The target is a rubrerythrin diiron-binding domain-containing protein from Bacillota.

Target sequence: MRRLTQKDLMNNAFKLAVEREERYTSKYFYWSKRVRDKDLTALFGDFAVASRSRVAKIKQEMNKFNIK

Starting nanobody, numbered sequentially rather than by an antibody scheme: QVQLVESGGGLVQAGGSLRLSCAASGFTYDFRIMAWYRQAPGKEREWVAAISVAVGSTRYADSVKGRFTISRDNAKNTVYLQMNSLKPEDTAVYYCNVLELDPGDDLENYWGQGTQVTVSA

A model of the two together, with the target as the first chain:
């Protein structure tokens, strides 16, 4: 069995971070369409957009380290 | 069991400051939004500020922007509301609120008992 390198560990951490943040994005958008309260709609919408931006930033960092 | 305990309310003169705390416990999931609401006598409860516990994203009602700051200490499972430049119109009972977004399509909603803030002219 091949030993995990530092690059392997870093790849796994980035992938888990992307998966987690993508899940947050989906949940925020889902609830932004379900709640009837105007303030909660705006809240979930704003958090969804912010979360999506973080996904893009994480993926940019992955690309810098040649992580797929 | 979920418990929310607010503290830090009191009487303060206009222009003063207070810091509210909400200690939270008993939650199963880490995906939570914590918020402050307030209710003045004879008025509807209104949203004040919110923070995503996991990431720290914040949002404020227009009436408090620039004066109030919501923050978190995840090690203590506690959220704070720093209230500066207080006005008599900020007088209300302030409630801690937690929205827990479980892995399914459920949204769990929890409320504290409230803490009184009174701002004198």
């Amino acid at each position: 069995m091949r030993r995990l390198t530092q690059k392997d560990l870093m790849n796994n951490a980035f992938k888990l971070a992307v998966e987690r943040e993508e899940r947050y994005t989906s949940k925020y958008f889902y609830w932004s369409k379900r709640v009837r309260d105007k303030d909660l709609t705006a809240l979930f919408g704003d958090f969804a957009v912010a979360s999506r931006s973080r996904v893009a930033k994480i993926k940019q960092e992955m690309n810098k380290f040649n992580i797929k | 069991q979920v418990q929310l305990v607010e503290s830090g309310g009191g009487l303060v003169q206009a222009g003063g400051s207070l810091r509210l705390s909400c200690a939270a416990s008993g939650f199963t999931y880490d995906f939570r939004i914590m918020a402050w609401y307030r209710q003045a006598p004879g008025k509807e409860r209104e949203w004040v500020a919110a923070i995503s516990v996991a990431v720290g994203s914040t949002r404020y009602a227009d009436s408090v922007k620039g004066r109030f700051t919501i923050s978190r200490d995840n090690a203590k499972n506690t959220v704070y509301l720093q209230m500066n430049s207080l006005k008599p119109e900020d007088t209300a009972v302030y409630y801690c609120n937690v929205l827990e977004l479980d892995p399914g399509d459920d949204l769990e909603n929890y409320w504290g008992q409230g803490t009184q803030v009174t701002v004198s002219a």

Every structure and outcome here reflects how a prediction model sees the interface, and none is a laboratory measurement.

The first variant, Val55Thr in the binder's CDR2, is a better predicted binder than the starting design. The model cannot place the start reliably, whereas Thr55 lies against the target's Tyr24 and Arg54 and hydrogen-bonds to the latter. Threonine keeps valine's branched shape but adds a hydroxyl, which plausibly suits a site beside arginine. This variant becomes the incumbent, the design on which further mutations are made and against which they are judged.

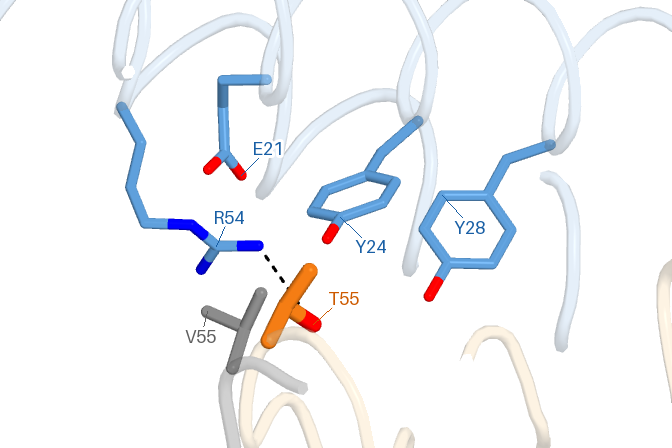
Val55Thr near the target's Tyr24 and Arg54, with the old side chain gray, the new one orange and target residues blue. Dashes in these pictures mark polar contacts in a single prediction; the text follows the consensus of the predictions, so the two can differ.

With Arg32Leu + Asp106Gly, predicted affinity rises, and both mutations are kept. Binder position 32, in CDR1, has no consistent partner before or after, and position 106, in CDR3, only grazes the target's Trp31 either way. The binder's Ile33 even loses its contact with target Leu43, so the contacts do not explain the gain.

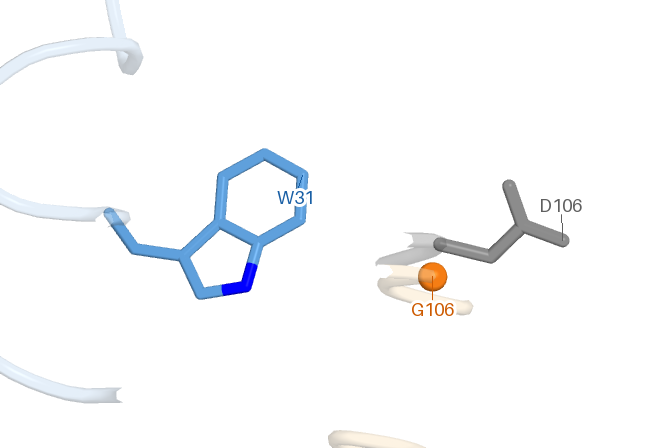
Asp106Gly beside the target's Trp31.

Phe31Tyr + Ser57Met is far less likely to bind, by the model, and is discarded. In CDR1, Tyr31 keeps phenylalanine's contacts with target Tyr24 and Lys27 but loses Tyr28. In CDR2, Met57 extends beyond target Phe47 to Tyr28, Ala50 and Ser51, but gives up serine's hydrogen bond to Arg54. The salt bridge from binder Asp105 to target Lys27 also disappears. The added nonpolar contact may be poor compensation for these polar links.

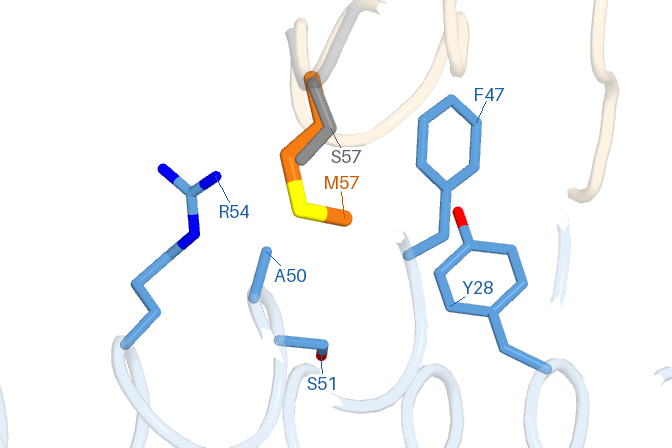
Ser57Met among the target's Tyr28, Phe47, Ala50, Ser51 and Arg54.

Computed binding goes down sharply for Thr55Ser + Gly104Asp + Asp105Leu. In the incumbent, Thr55 meets target Tyr24 and Arg54, while in CDR3 Gly104 skims Lys27 and Asp105 pairs with that lysine and rests against Tyr30. The variant has no dependable binding mode. Losing threonine's methyl, glycine's flexibility or the salt bridge could each be responsible.

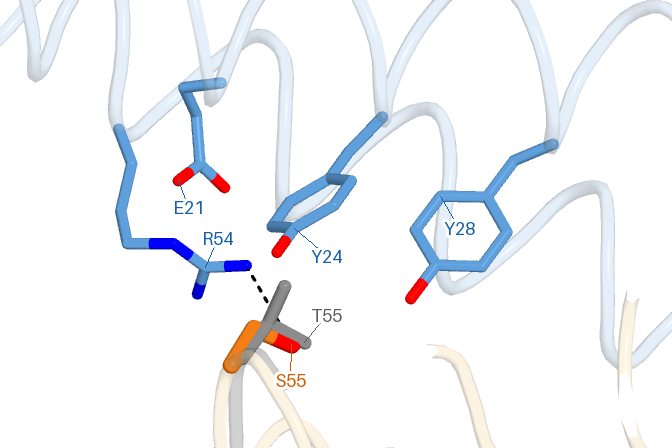
Thr55Ser near the target's Tyr24, Tyr28 and Arg54.

Leu101Glu, in CDR3, gives a better predicted binder and the new incumbent. Leucine touches the target's Trp31 and Phe44. Glutamate lets go of Phe44 but lies along Lys27 and Trp31, forming a salt bridge with the first and a hydrogen bond with the second. Its carboxylate thus appears to satisfy two neighboring donors at once. CDR1 also rearranges: Leu32 takes over contacts with target Tyr24 and Lys27 from Phe31, whose backbone now hydrogen-bonds to Tyr24.

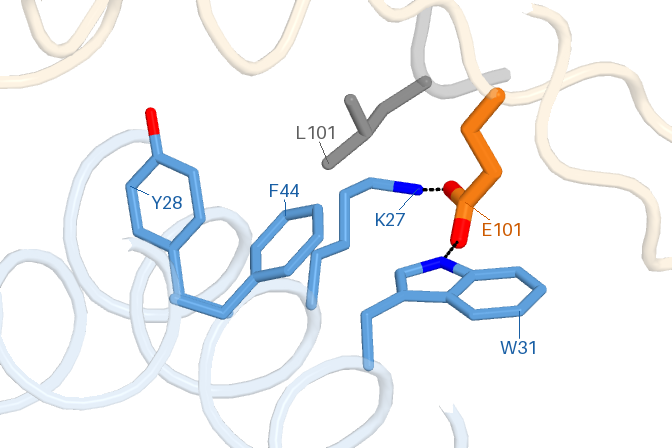
Leu101Glu with the target's Lys27, Trp31 and Phe44.

Predicted affinity falls with Leu32Tyr, so leucine stays. By now Leu32 nestles among the target's Tyr24, Lys27, Tyr28 and Phe44, with a backbone hydrogen bond to Tyr28. Tyrosine holds none of these consistently, probably because its rigid ring fits the space poorly. Binder Phe31 moves onto target Lys27, Tyr28 and Trp31 but loses its bond to Tyr24, and binder Trp47 and Ala50 lose contacts too.

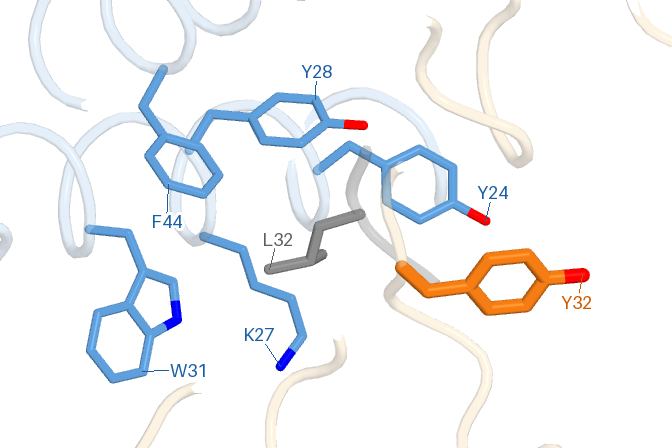
Leu32Tyr amid the target's Tyr24, Lys27, Tyr28 and Phe44.

Thr55Gln is a poorer predicted binder and is not retained. Threonine at this stage sits against the target's Ala50, Ser51 and Arg54. The longer glutamine keeps Arg54 but reaches toward Glu21, Tyr24 and Tyr28, hydrogen-bonding to Tyr28. Meanwhile the backbone bonds of binder Phe31 and Leu32 vanish, suggesting that the new bond comes at the expense of CDR1's seating.

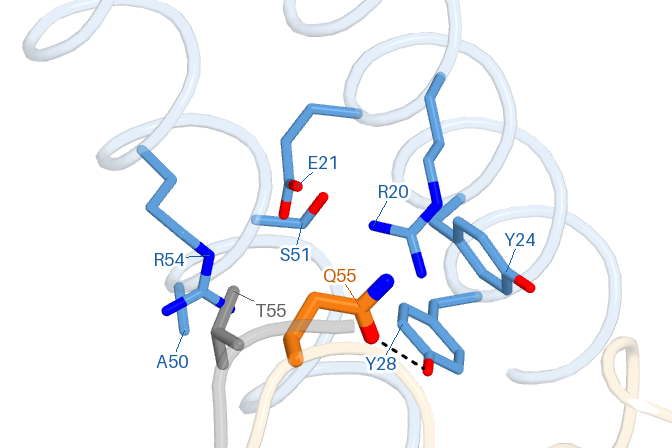
Thr55Gln with the target's Glu21, Tyr24, Tyr28, Ala50, Ser51 and Arg54.

For Thr55Leu + Arg59Gly, both in CDR2, predicted affinity falls steeply. Leu55 abandons the target's Ala50, Ser51 and Arg54 for Tyr24 and Tyr28. Glycine removes the salt bridge from Arg59 to target Asp46 and leaves only faint contact with Leu43 and Phe47. Binder Leu32 also slides from target Tyr24 and Lys27 toward Trp31. Either mutation could account for the decline, and neither is kept.

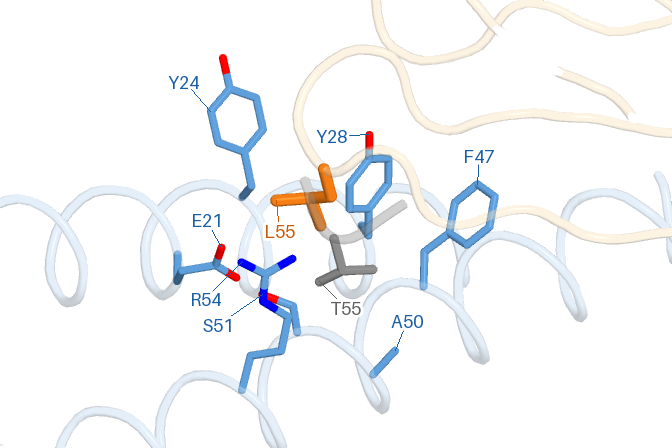
Thr55Leu near the target's Tyr24, Tyr28, Ala50, Ser51 and Arg54.

Asp30Val, in CDR1, leaves computed binding essentially unchanged, and the incumbent stands. Aspartate only brushes the target's Tyr24, while valine lies against both Tyr24 and Lys27. The extra contact brings no evident benefit, perhaps because this position is at the rim of the interface.

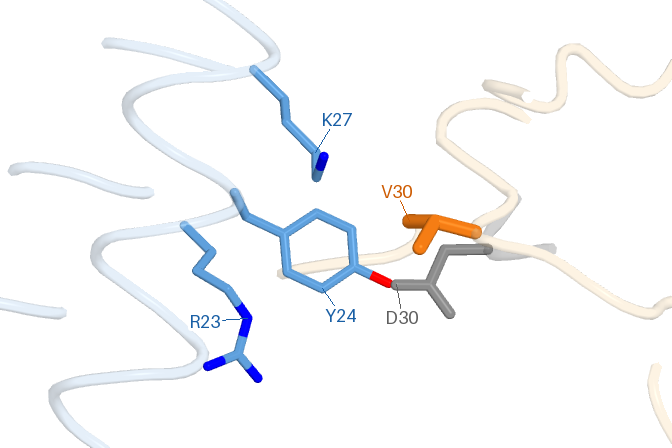
Asp30Val beside the target's Arg23, Tyr24 and Lys27.

The model finds Ala54Gly, in CDR2, less likely to bind, and alanine is retained. Ala54 touches the target's Tyr24 and Tyr28, and its backbone hydrogen-bonds to Arg20, Tyr28 and Arg54. Glycine loses both ring contacts and the bond to Arg54, and the hydrogen bond from binder Ser52 to Tyr28 goes as well. One methyl group seems both to fill space and to steady the loop.

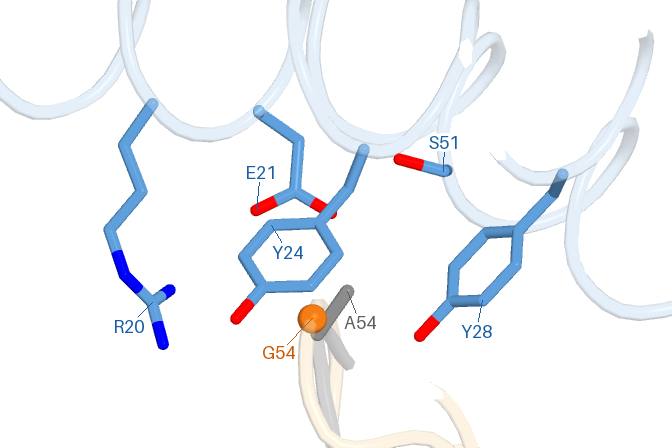
Ala54Gly near the target's Arg20, Tyr24 and Tyr28.

Glu101Asp + Leu107Phe, both in CDR3, is about as likely to bind as the incumbent, by the model, and is set aside. The shorter Asp101 keeps the salt bridge to target Lys27 but no longer reaches Trp31. Phe107 preserves leucine's contacts with target Trp31 and Phe44 and adds Val35. A loss and a gain may cancel, or both may be minor.

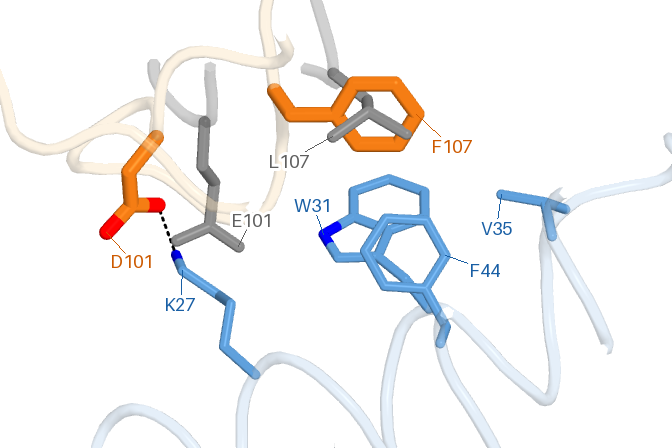
Glu101Asp + Leu107Phe with the target's Lys27, Trp31, Val35 and Phe44.

Computed binding goes up with Thr28Leu + Ser57Thr, and both mutations are carried forward. Binder position 28, in CDR1, makes no lasting contact as either residue. Thr57 keeps serine's contact with the target's Phe47 and adds Ala50. That slightly broader fit is a plausible cause, although an indirect effect of Leu28 cannot be excluded.

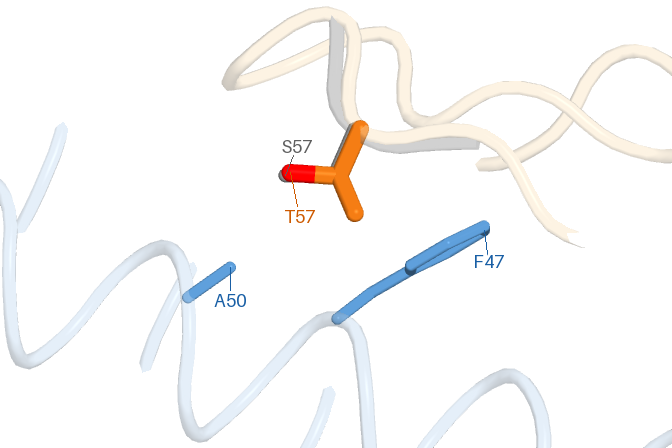
Ser57Thr next to the target's Phe47 and Ala50.

Ser52Gln, in CDR2, is a much poorer predicted binder and is rejected. Serine hydrogen-bonds to the target's Tyr28 while lying against Phe47, and with glutamine the model no longer settles on a complex. Glutamine can also form hydrogen bonds, so the likelier problem is its length in a tight space.

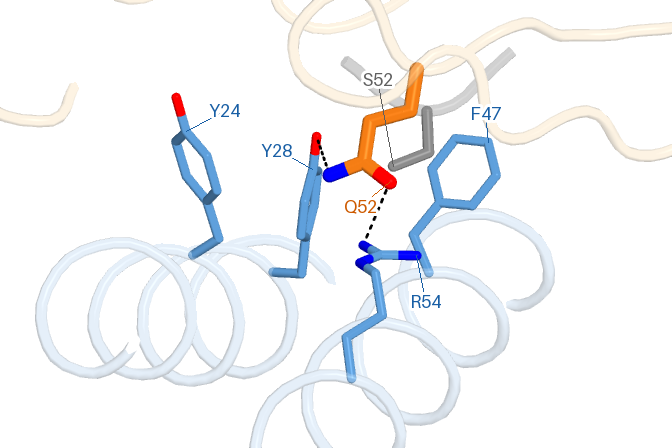
Ser52Gln with the target's Tyr24, Tyr28, Phe47 and Arg54.

Phe31Val + Thr57Leu + Asp105Asn raises predicted affinity and becomes the incumbent. Val31 keeps the backbone hydrogen bond to target Tyr24, which evidently needs no aromatic side chain. Leu57 holds target Phe47 but drops Ala50, and position 105 is now out of regular contact as either residue. Binder Asp30 gains a salt bridge with target Lys27, which may help, but no single mutation can be credited.

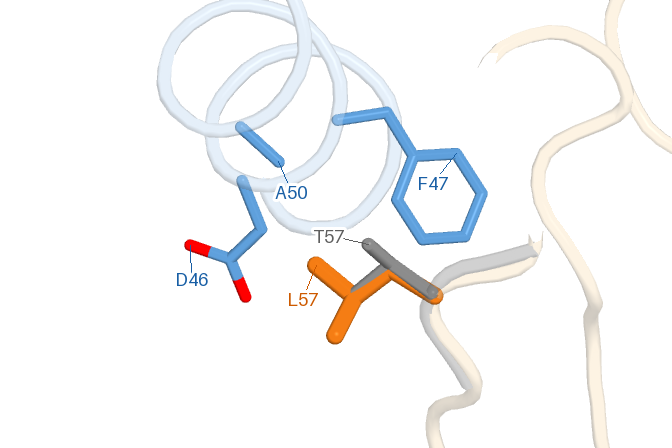
Thr57Leu beside the target's Asp46, Phe47 and Ala50.

With Leu32Glu + Ala50Pro, computed binding goes down, and neither mutation is adopted. Glu32 hydrogen-bonds to the target's Tyr24, pairs with Lys27 and touches Trp31, but surrenders leucine's hold on Tyr28 and Phe44. Binder Asp30 loses its salt bridges to target Arg23 and Lys27. In CDR2, Pro50 meets target Leu43 just as alanine does. A charge probably suits leucine's aromatic niche poorly, though proline's backbone constraint may contribute.

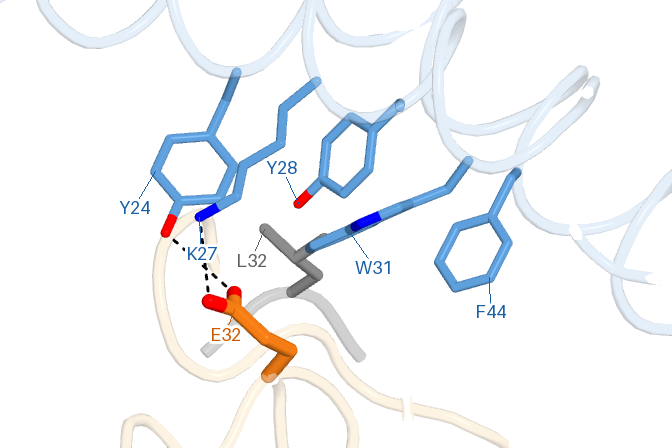
Leu32Glu among the target's Tyr24, Lys27, Tyr28, Trp31 and Phe44.

Predicted affinity holds about level with Asp30Trp, so aspartate remains. Tryptophan replaces the salt bridges to target Arg23 and Lys27 with nonpolar contact along both residues and still touches Tyr24, although binder Val53 loses that tyrosine. Together with the valine result, this suggests that position 30 tolerates very different chemistries.

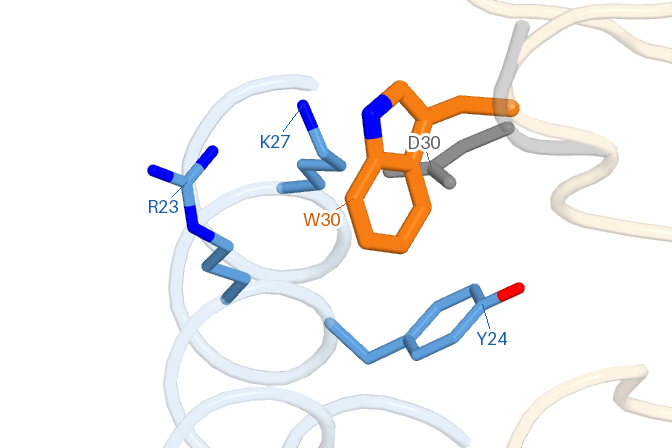
Asp30Trp against the target's Arg23, Tyr24 and Lys27.

Val31Arg + Ile51Phe + Gly106Tyr is less likely to bind, by the model, and is dropped. Arg31 loses the backbone bond to target Tyr24, and binder Asp30 and Val53 also part from that ring. Positions 51, in CDR2, and 106 remain only marginally in touch with target Phe47 and Trp31, respectively. A positive charge near the target's Arg23 and Lys27 may be unfavorable, but the three effects cannot be separated.

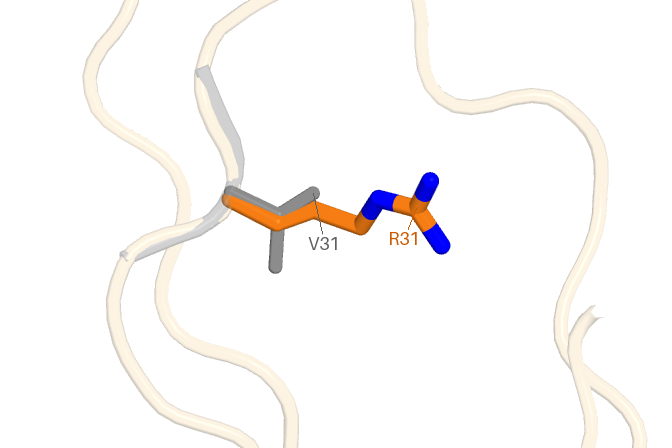
Val31Arg, with no target residue close enough to be drawn.

Ser52Ile lowers predicted affinity drastically, and serine stays. In place of the hydrogen bond to target Tyr28 and the contact with Phe47, there is no reliable binding arrangement at all. Since polar glutamine and nonpolar isoleucine fare alike, bulk is the likely common problem.

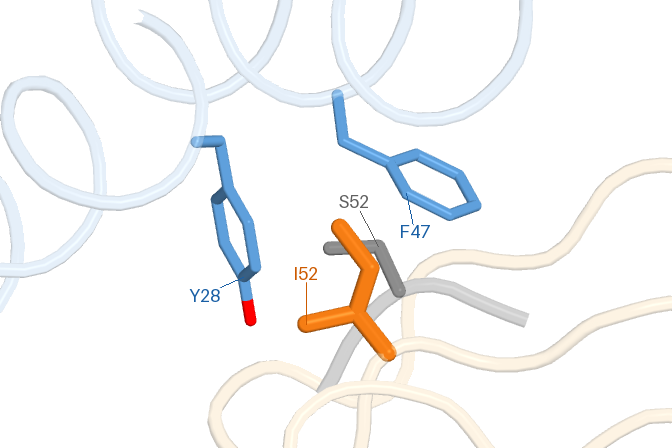
Ser52Ile beside the target's Tyr28 and Phe47.

The best design overall is therefore the incumbent formed by Phe31Val + Thr57Leu + Asp105Asn. Relative to the start it carries Thr28Leu + Phe31Val + Arg32Leu + Val55Thr + Ser57Leu + Leu101Glu + Asp105Asn + Asp106Gly, and it is a far better predicted binder, with a confidently modelled interface.

Final sequence: QVQLVESGGGLVQAGGSLRLSCAASGFLYDVLIMAWYRQAPGKEREWVAAISVATGLTRYADSVKGRFTISRDNAKNTVYLQMNSLKPEDTAVYYCNVLEEDPGNGLENYWGQGTQVTVSA

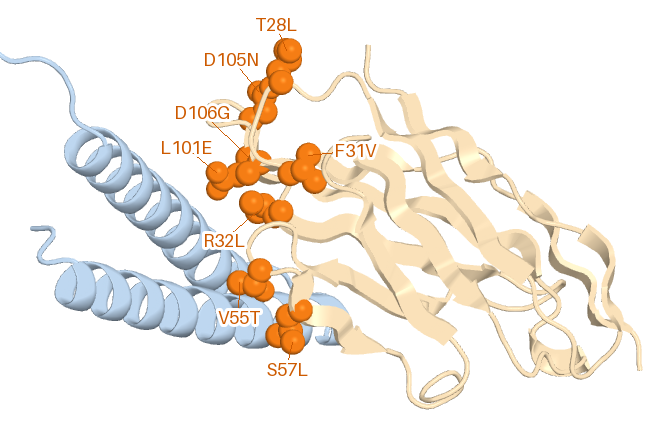
The whole final complex, with the target pale blue, the binder pale orange and side chains that differ from the start as orange spheres.

On this largely helical target, the predictions favor compact side chains around the aromatic residues Tyr24, Tyr28, Phe44 and Phe47. Leucine suits binder position 32, and CDR2 does best with serine at 52, alanine at 54 and threonine at 55, supported by backbone hydrogen bonds to target Tyr28 and Arg54. The binder's Ile33, Leu57, Leu99, Leu107 and framework Trp47 extend the nonpolar cover over target Trp31, Leu40, Leu43, Phe44 and Phe47.

Charges are favored where they have a partner: glutamate at binder position 101 for target Lys27 and Trp31 and, less certainly, arginine at 59 for target Asp46. Binder position 30 is permissive. The predictions argue against enlarging binder positions 52 or 55, reducing 54 to glycine, and placing tyrosine or, probably, a charge at 32. They also discourage new contacts that displace CDR1 from the target's Tyr24 and Tyr28.